Biochemist: The target is a Bacteroidota protein of the Activator of Hsp90 ATPase 1 family, and the binder is an antibody Fv, numbered sequentially along each chain.

Target: MVFSVINCNLSIRGNYMKLVEISAKINAPIEKVWKFWNDTEHVKKWNKASPNWHTPHAENDLRENGGFNIIMEAKDKSFSFDFSGRYTKVICQKEIAFTLGDQRKVDIIFNDKGDHIEIIETFEAEQENPIEMQQKGWQSILNNFKKYVESH

Starting Fv: VH: QVQLVQSGAEVKKPGSSVKVSCKASGGTVGYSQDSWVRQAPGQGLEYLGYIDFKKGRTRYNQKFKGRVTITADKSTSTAYMELSSLRSEDTAVYYCARYRVLGIFFPVLPYWGQGTMVTVSS VL: DVVMTQSPLSLPVTLGQPASISCRSSQSLLEGGFFHGLYWFQQRPGQSPRRLIYKAPYRSSGVPDRFSGSGSGTDFTLKISRVEAEDVGVYYCMQAKTAPPTFGQGTKLEIK

Predicted starting complex, target first:
């Protein structure tokens, strides 16, 4: 049981942003986890929430103030979208933080436990979709990463 | 607040073309696609196709192959749907619809324009 | 194309009473194990369609909680727990798992 939802209110000028946390235990060394998370050829293979989707394009300038761009597409090509952001923190093999196009923050911690890596991803929820739906979507992609890393 | 405003009603003769526009007022960043749906009088809804704003990629319902063209002008937040070789069966209200990517999940057709009546009569 | 079949096509309802609309698809709408590509739209007289429900049970922003979606696989239901006068209109299900997206025939909800 690796699901956890944190309703942590950020007090920003009278507004509160809900934080959602997801996690996964990865049975692989930190070097492999970090490489597979950030290498665009690997990203194109794991970065999807379900088998009906694929990722035909990925660009990743992994540095503070660098940008990333991922194109996700339904396999029947009926829908596609652009997932983009800008890095605010990159600490090799330990932490990645970025902001999305709508300024929502994401933080990803890679905890090396010796015999496995614990990935903890925290993101600011958007207001249009239910929290549960957002958590399920983000967790599904993280789970697909776990399966990918552990099988390759 | 973004609203989708479409061009006005048109009356066309069979064999001609129509071009309907759809503009997002307010100019907010984040729309990834503009989709088009039509509704013939007294009938249900029918999907036509979409355009991806970033790369300009289009996908069309095969039923309309060769007759529908969707284009976009990102600088004005405007998309266009052109239907050629019009037939009386193409008489319908034409709607644009858009969505924003708000994470790794995207909702389908959450924002709709007011509709554009296109009447094809000889 | 995926065929979407709604029932009933006409639904007279007394104010304050529940309403239920069924939608069946010709193939499963399950997307990888979690979500279903099934959507519900409301079209009030003289208005554009409005999305009520997406990915089967999820309510769009601003939709009252008396509207709920349920179902899986090929069978889906839209429920209105207590019909109000503003609910008059035509209700459509749509699948968007397989291109092209396709709509049901519509269910006209009326107050009797």
């Amino acid at each position: 049981m690796v699901f956890s939802v944190i309703n942590c209110n950020l007090s920003i000028r009278g507004n509160y942003m809900k934080l959602v946390e997801i996690s996964a235990k990865i049975n692989a060394p930190i070097e492999k986890v970090w490489k597979f998370w950030n290498d665009t050829e690997h990203v194109k293979k794991w970065n999807k929430a379900s088998p009906n989707w694929h990722t035909p394009h990925a660009e990743n300038d992994l540095r503070e103030n660098g940008g990333f761009n991922i194109i996700m597409e339904a396999k029947d090509k009926s829908f596609s979208f652009d997932f983009s952001g800008r890095y605010t923190k990159v600490i090799c093999q330990k932490e990645i933080a970025f902001t999305l196009g709508d300024q929502r923050k994401v933080d990803i911690i890679f905890n090396d436990k010796g015999d496995h890596i614990e990935i903890i991803e925290t993101f600011e929820a958007e207001q249009e979709n239910p929290i549960e739906m957002q958590q399920k979507g983000w967790q599904s992609i993280l789970n697909n990463f776990k399966k990918y890393v552990e099988s390759h | 607040q973004v609203q989708l405003v479409q061009s006005g009603a048109e009356v066309k003769k069979p064999g001609s073309s129509v071009k309907v526009s759809c503009k997002a007022s307010g100019g907010t960043v984040g729309y990834s696609q503009d989709s088009w749906v039509r509704q013939a009088p007294g009938q249900g809804l029918e999907y036509l196709g979409y355009i991806d704003f970033k790369k300009g990629r289009t996908r069309y319902n095969q039923k309309f192959k060769g007759r529908v063209t969707i284009t976009a002008d990102k600088s004005t937040s405007t998309a266009y749907m052109e239907l050629s070789s019009l037939r009386s069966e193409d008489t319908a209200v034409y709607y644009c619809a858009r969505y924003r990517v708000l994470g790794i999940f995207f909702p389908v057709l959450p924002y709709w324009g007011q509709g554009t009546m296109v009447t094809v009569s000889s | 194309d995926v065929v979407m079949t709604q029932s009933p096509l006409s639904l007279p309802v007394t104010l304050g009473q529940p309403a239920s609309i069924s939608c069946r698809s010709s193939q499963s709408l399950l997307e990888g194990g979690f979500f279903h590509g099934l959507y519900w739209f409301q079209q009030r007289p003289g208005q554009s369609p409005r999305r009520l429900i997406y990915k089967a049970p999820y309510r769009s922003s601003g939709v009252p909680d008396r509207f709920s979606g349920s179902g899986s696989g090929t069978d889906f239901t839209l429920k209105i727990s207590r019909v109000e006068a503003e609910d008059v209109g035509v209700y459509y299900c749509m699948q968007a798992k397989t291109a092209p997206p396709t709509f049901g025939q519509g269910t006209k909800l009326e107050i009797k």

What is the site like?

Structural biologist: It spans target strand residues F79 to F83, a helical stretch from M133 to I141, and nearby loops. All structures and binding effects we discuss are computed, not measured.

Biochemist: With the starting Fv as the reference, should we expect heavy F106P to improve it?

Structural biologist: No, expect a decline. In CDR-H3, heavy F106 rests against target W53, F79 and F81. The mutant has no reliable pose, but proline probably cannot fill that aromatic cluster.

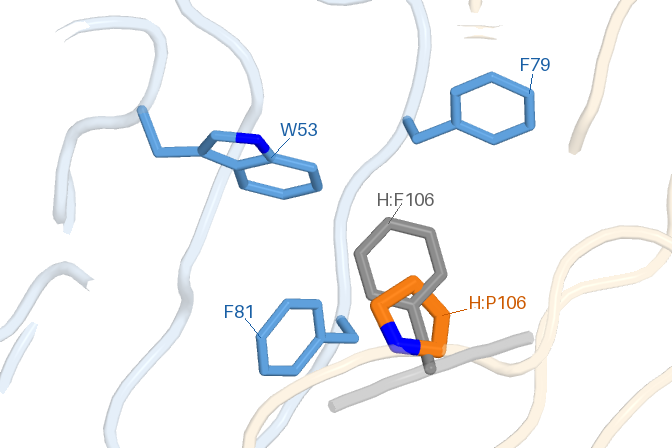
Heavy F106P, with the old side chain gray, the new one orange, and target W53, F79 and F81 blue. Dashes in these pictures mark polar contacts in a single prediction; only those that persist from model to model count as bonds in the text.

Biochemist: Is binding lost with heavy F105L?

Structural biologist: Predicted binding falls sharply. This CDR-H3 ring lies against target M133. Leucine's placement is uncertain, but hydrophobicity alone seems insufficient here.

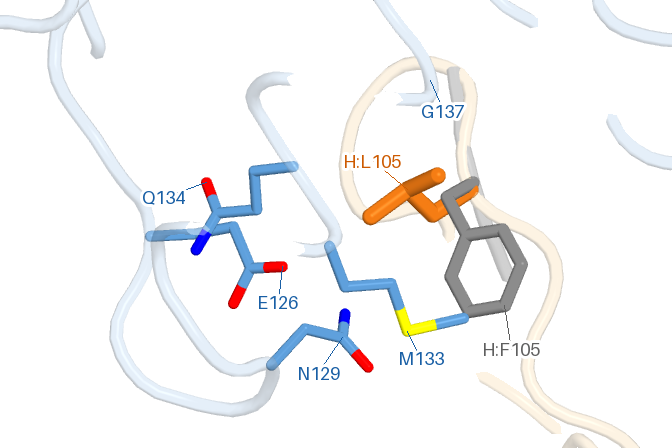
Heavy F105L near target N129, M133 and Q134.

Biochemist: Is heavy Y31Q a stronger binder than the reference?

Structural biologist: No, it is predicted to be about equivalent, so it isn't kept. The CDR-H1 tyrosine has no steady partner, whereas glutamine touches target D82 and hydrogen-bonds to its backbone. Heavy F105 also reaches target Q134, yet these additions bring no evident benefit.

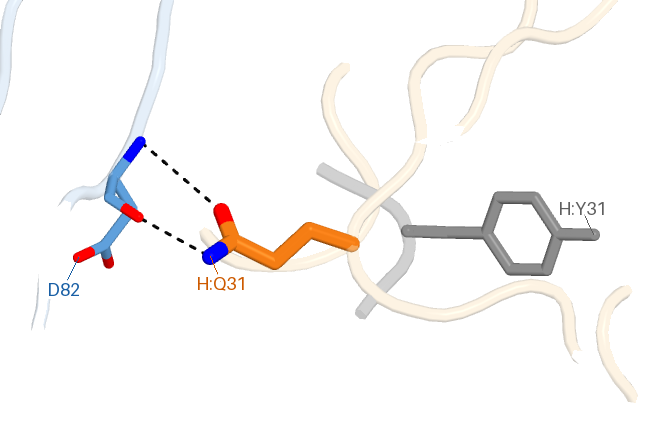
Heavy Y31Q beside target D82.

Biochemist: Should heavy Q33N with heavy K54F go into affinity maturation?

Structural biologist: No, the pair undermines modelled binding. In CDR-H1, Q33 contacts target F79 and hydrogen-bonds to the backbone of target S80; in CDR-H2, K54 forms a salt bridge with target D82. Asparagine may fall short and phenylalanine has no charge, but the pose is unresolved and neither mutation can be singled out.

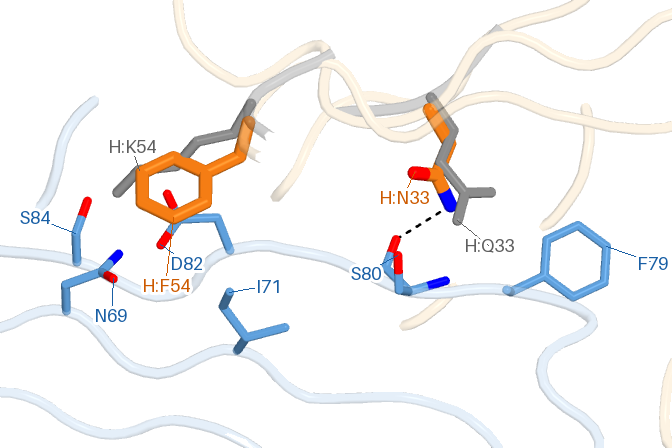
Heavy Q33N and K54F near target F79, S80 and D82.

Biochemist: How would you characterise heavy R100K with heavy I104G?

Structural biologist: Unfavourable: predicted binding suffers. In CDR-H3, R100 pairs with target E128, while I104 nestles among target F83, G137, W138 and I141. Lysine keeps the charge with a different shape, and glycine removes a hydrophobic side chain. Either could matter, and the mutant's contacts are uncertain.

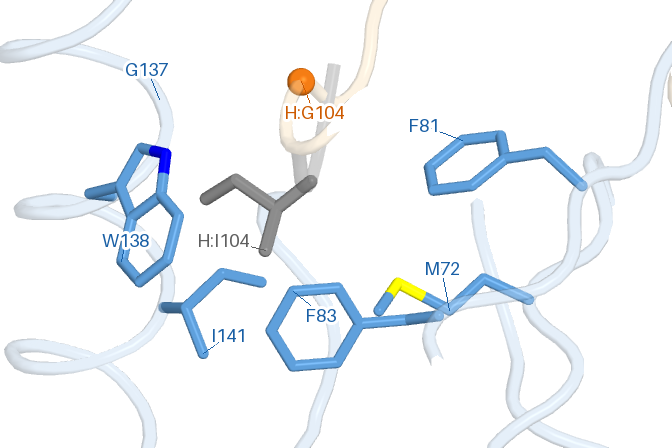
Heavy I104G among target F83, G137, W138 and I141.

Biochemist: If we introduce heavy R59N, should the binder improve?

Structural biologist: No, expect no meaningful change, so the reference stays. This CDR-H2 arginine forms a salt bridge with target E73 but lies against the like-charged target K77. Asparagine instead hydrogen-bonds to that lysine's backbone, and heavy L102 loses a backbone hydrogen bond to target R104. Relief from repulsion may offset the losses.

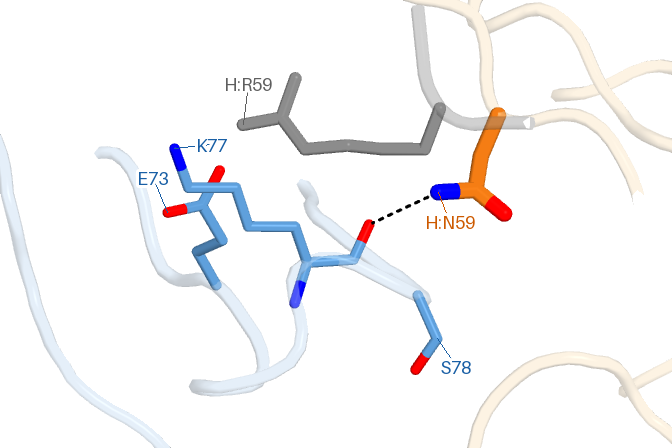
Heavy R59N near target E73, K77 and S78.

Biochemist: Does light G32V cost binding?

Structural biologist: Yes, binding is predicted to decline. This CDR-L1 glycine only grazes target S50, P51 and N52, and the mutant cannot be placed confidently, so contacts don't explain it. Valine might crowd or strain the loop.

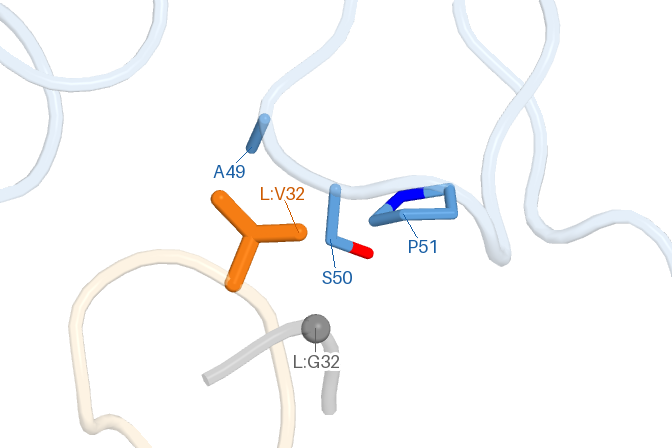
Light G32V beside target A49, S50 and P51.

Biochemist: Does heavy V108E bind more strongly than the reference?

Structural biologist: No, it is computed to be far weaker. This CDR-H3 valine sits on target F79. No dependable pose emerges, but burying a carboxylate against that ring would probably be costly.

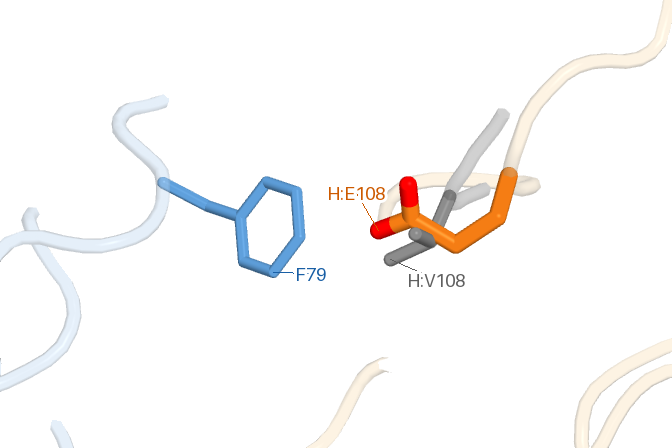
Heavy V108E beside target F79.

Biochemist: Should heavy R100N be carried forward?

Structural biologist: No, it is predicted to weaken binding. The mutant's geometry is unclear, but short, neutral asparagine cannot reproduce the salt bridge to target E128, suggesting that this pairing matters.

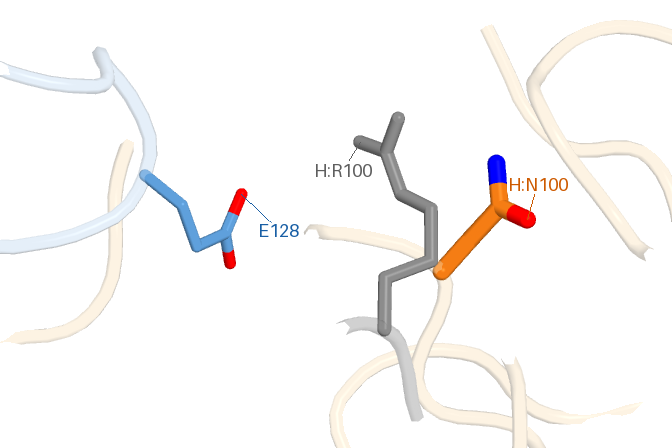
Heavy R100N beside target E128.

Biochemist: What is the effect of heavy F105H?

Structural biologist: Unfavourable: modelled binding suffers, with no trustworthy pose. Histidine offers target M133 a ring, but a smaller, more polar one. Taken with leucine's larger drop, this suggests a preference for a side chain both flat and hydrophobic.

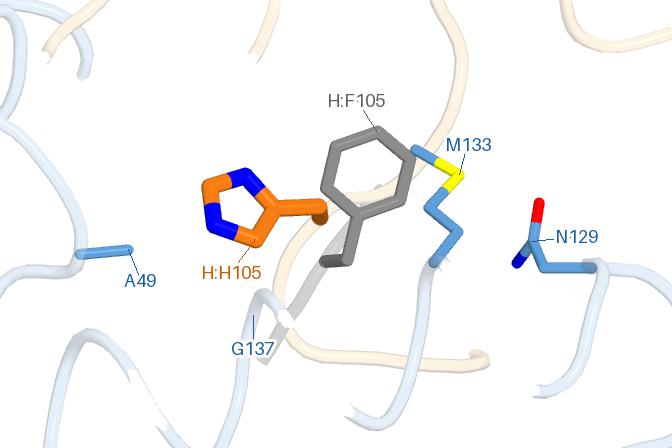
Heavy F105H near target N129, M133 and G137.

Biochemist: Should we expect an improvement from heavy G103F?

Structural biologist: Yes, improvement is expected, and this mutant becomes the reference. The CDR-H3 glycine merely brushes target F81, F83 and R104. Phenylalanine lies against target M133, Q134, G137 and W138, plausibly filling space along the helix.

Heavy I104 shifts from target G137 and W138 to A49 and W53, and heavy P107 meets target N129. Heavy Y50 loses its hydrogen bond to the backbone of target K77.

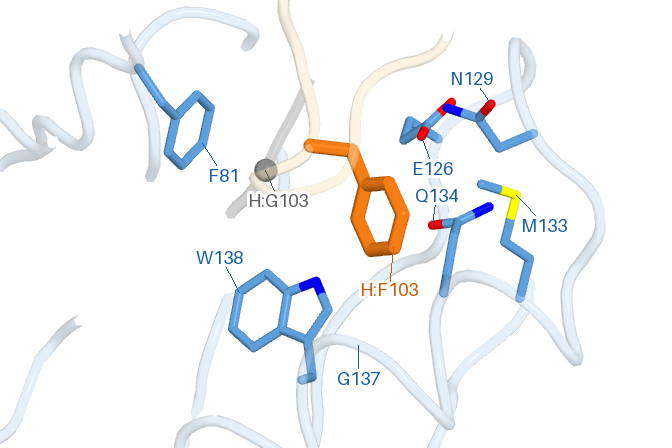
Heavy G103F near target M133, Q134, G137 and W138.

Biochemist: Is any binding lost with heavy F103S?

Structural biologist: Yes, predicted binding declines, so phenylalanine stays. Serine gives up the helix contacts and only skims target F81, E126 and N129. Like glycine, it seems too small for the space.

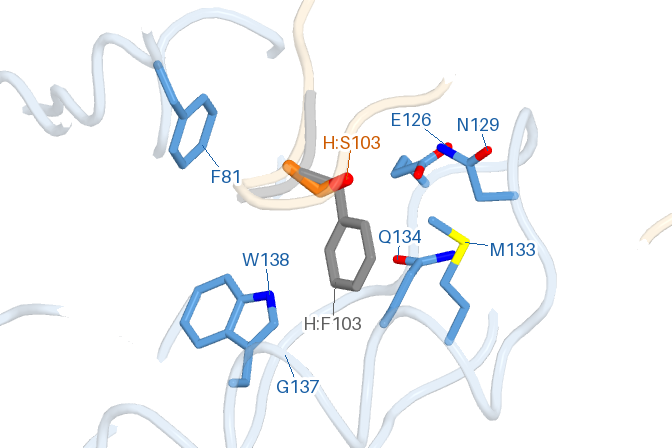
Heavy F103S near target F81, E126, N129 and W138.

Biochemist: Is light P101F stronger than the reference?

Structural biologist: Yes, it is predicted to be stronger and becomes the new reference. In CDR-L3, proline hardly reaches target F79, whereas phenylalanine settles against it. Added aromatic packing is the likely reason.

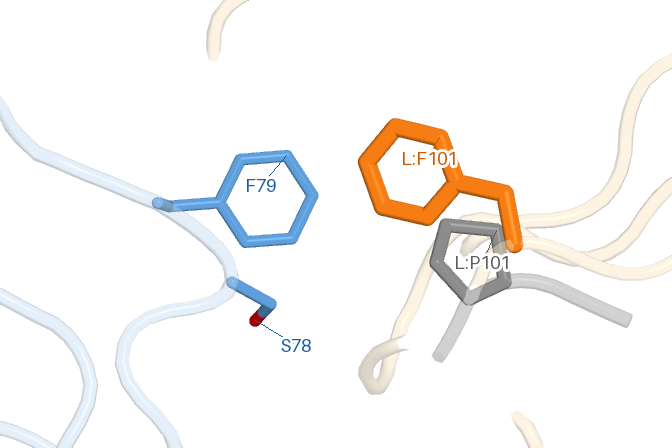
Light P101F beside target S78 and F79.

Biochemist: Should heavy Y31L with heavy I104W go into affinity maturation?

Structural biologist: Yes, together they boost predicted binding, and both are kept. Heavy Y31 touches target G101 in the current reference; leucine touches target D102 instead. At heavy 104, tryptophan retains target A49, W53 and M72, gives up F81, and adds I141 and G137, hydrogen-bonding to that glycine's backbone. An indole offers both a broad surface and a hydrogen-bond donor, although neither mutation can take sole credit.

Around them, heavy F103 trades target M133 and Q134 for F81 and F83, heavy F105 leaves target A49, and heavy R57 gains a hydrogen bond to target S80.

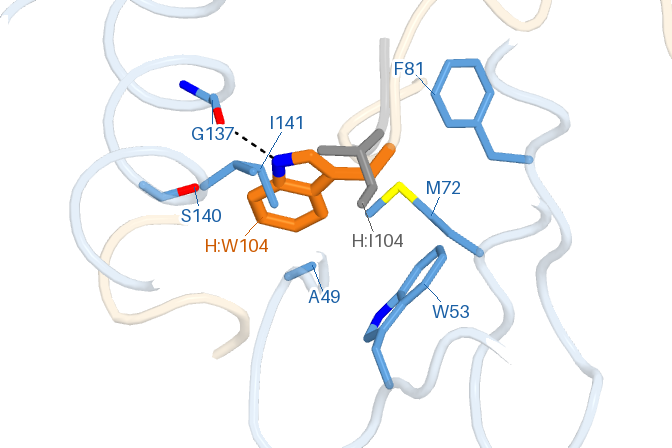
Heavy I104W among target A49, W53, M72, G137 and I141.

Biochemist: Which design comes out best overall?

Structural biologist: The one carrying heavy Y31L, G103F and I104W with light P101F. It is predicted to bind far better than the start, with moderate confidence in the modelled interface.

Final Fv: VH: QVQLVQSGAEVKKPGSSVKVSCKASGGTVGLSQDSWVRQAPGQGLEYLGYIDFKKGRTRYNQKFKGRVTITADKSTSTAYMELSSLRSEDTAVYYCARYRVLFWFFPVLPYWGQGTMVTVSS VL: DVVMTQSPLSLPVTLGQPASISCRSSQSLLEGGFFHGLYWFQQRPGQSPRRLIYKAPYRSSGVPDRFSGSGSGTDFTLKISRVEAEDVGVYYCMQAKTAPFTFGQGTKLEIK

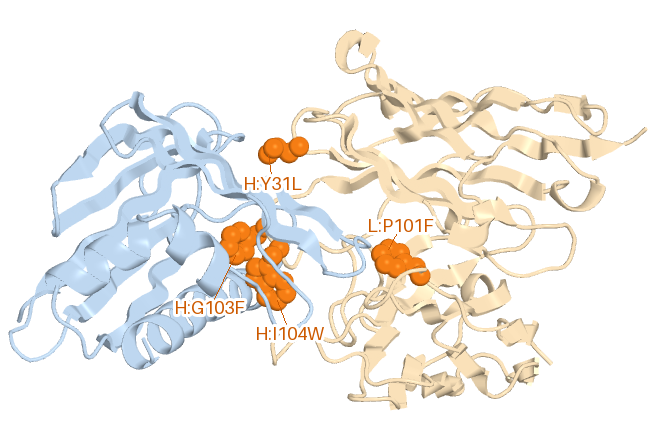
The final complex, with the target pale blue, the binder pale orange and mutated side chains as orange spheres.

Biochemist: What does this target want from a binder?

Structural biologist: The predictions favour an aromatic CDR-H3 against the target's strand and helix: phenylalanine at heavy 103, 105 and 106, and tryptophan at heavy 104, supported only alongside heavy L31. They favour hydrophobic cover for target F79 from heavy V108 and light F101, and arginine at heavy 100 opposite target E128. Heavy 31 and 59 appear more tolerant.

They argue against shrinking those phenylalanines, putting an acid at heavy 108, placing valine at light 32, or combining heavy Q33N with K54F.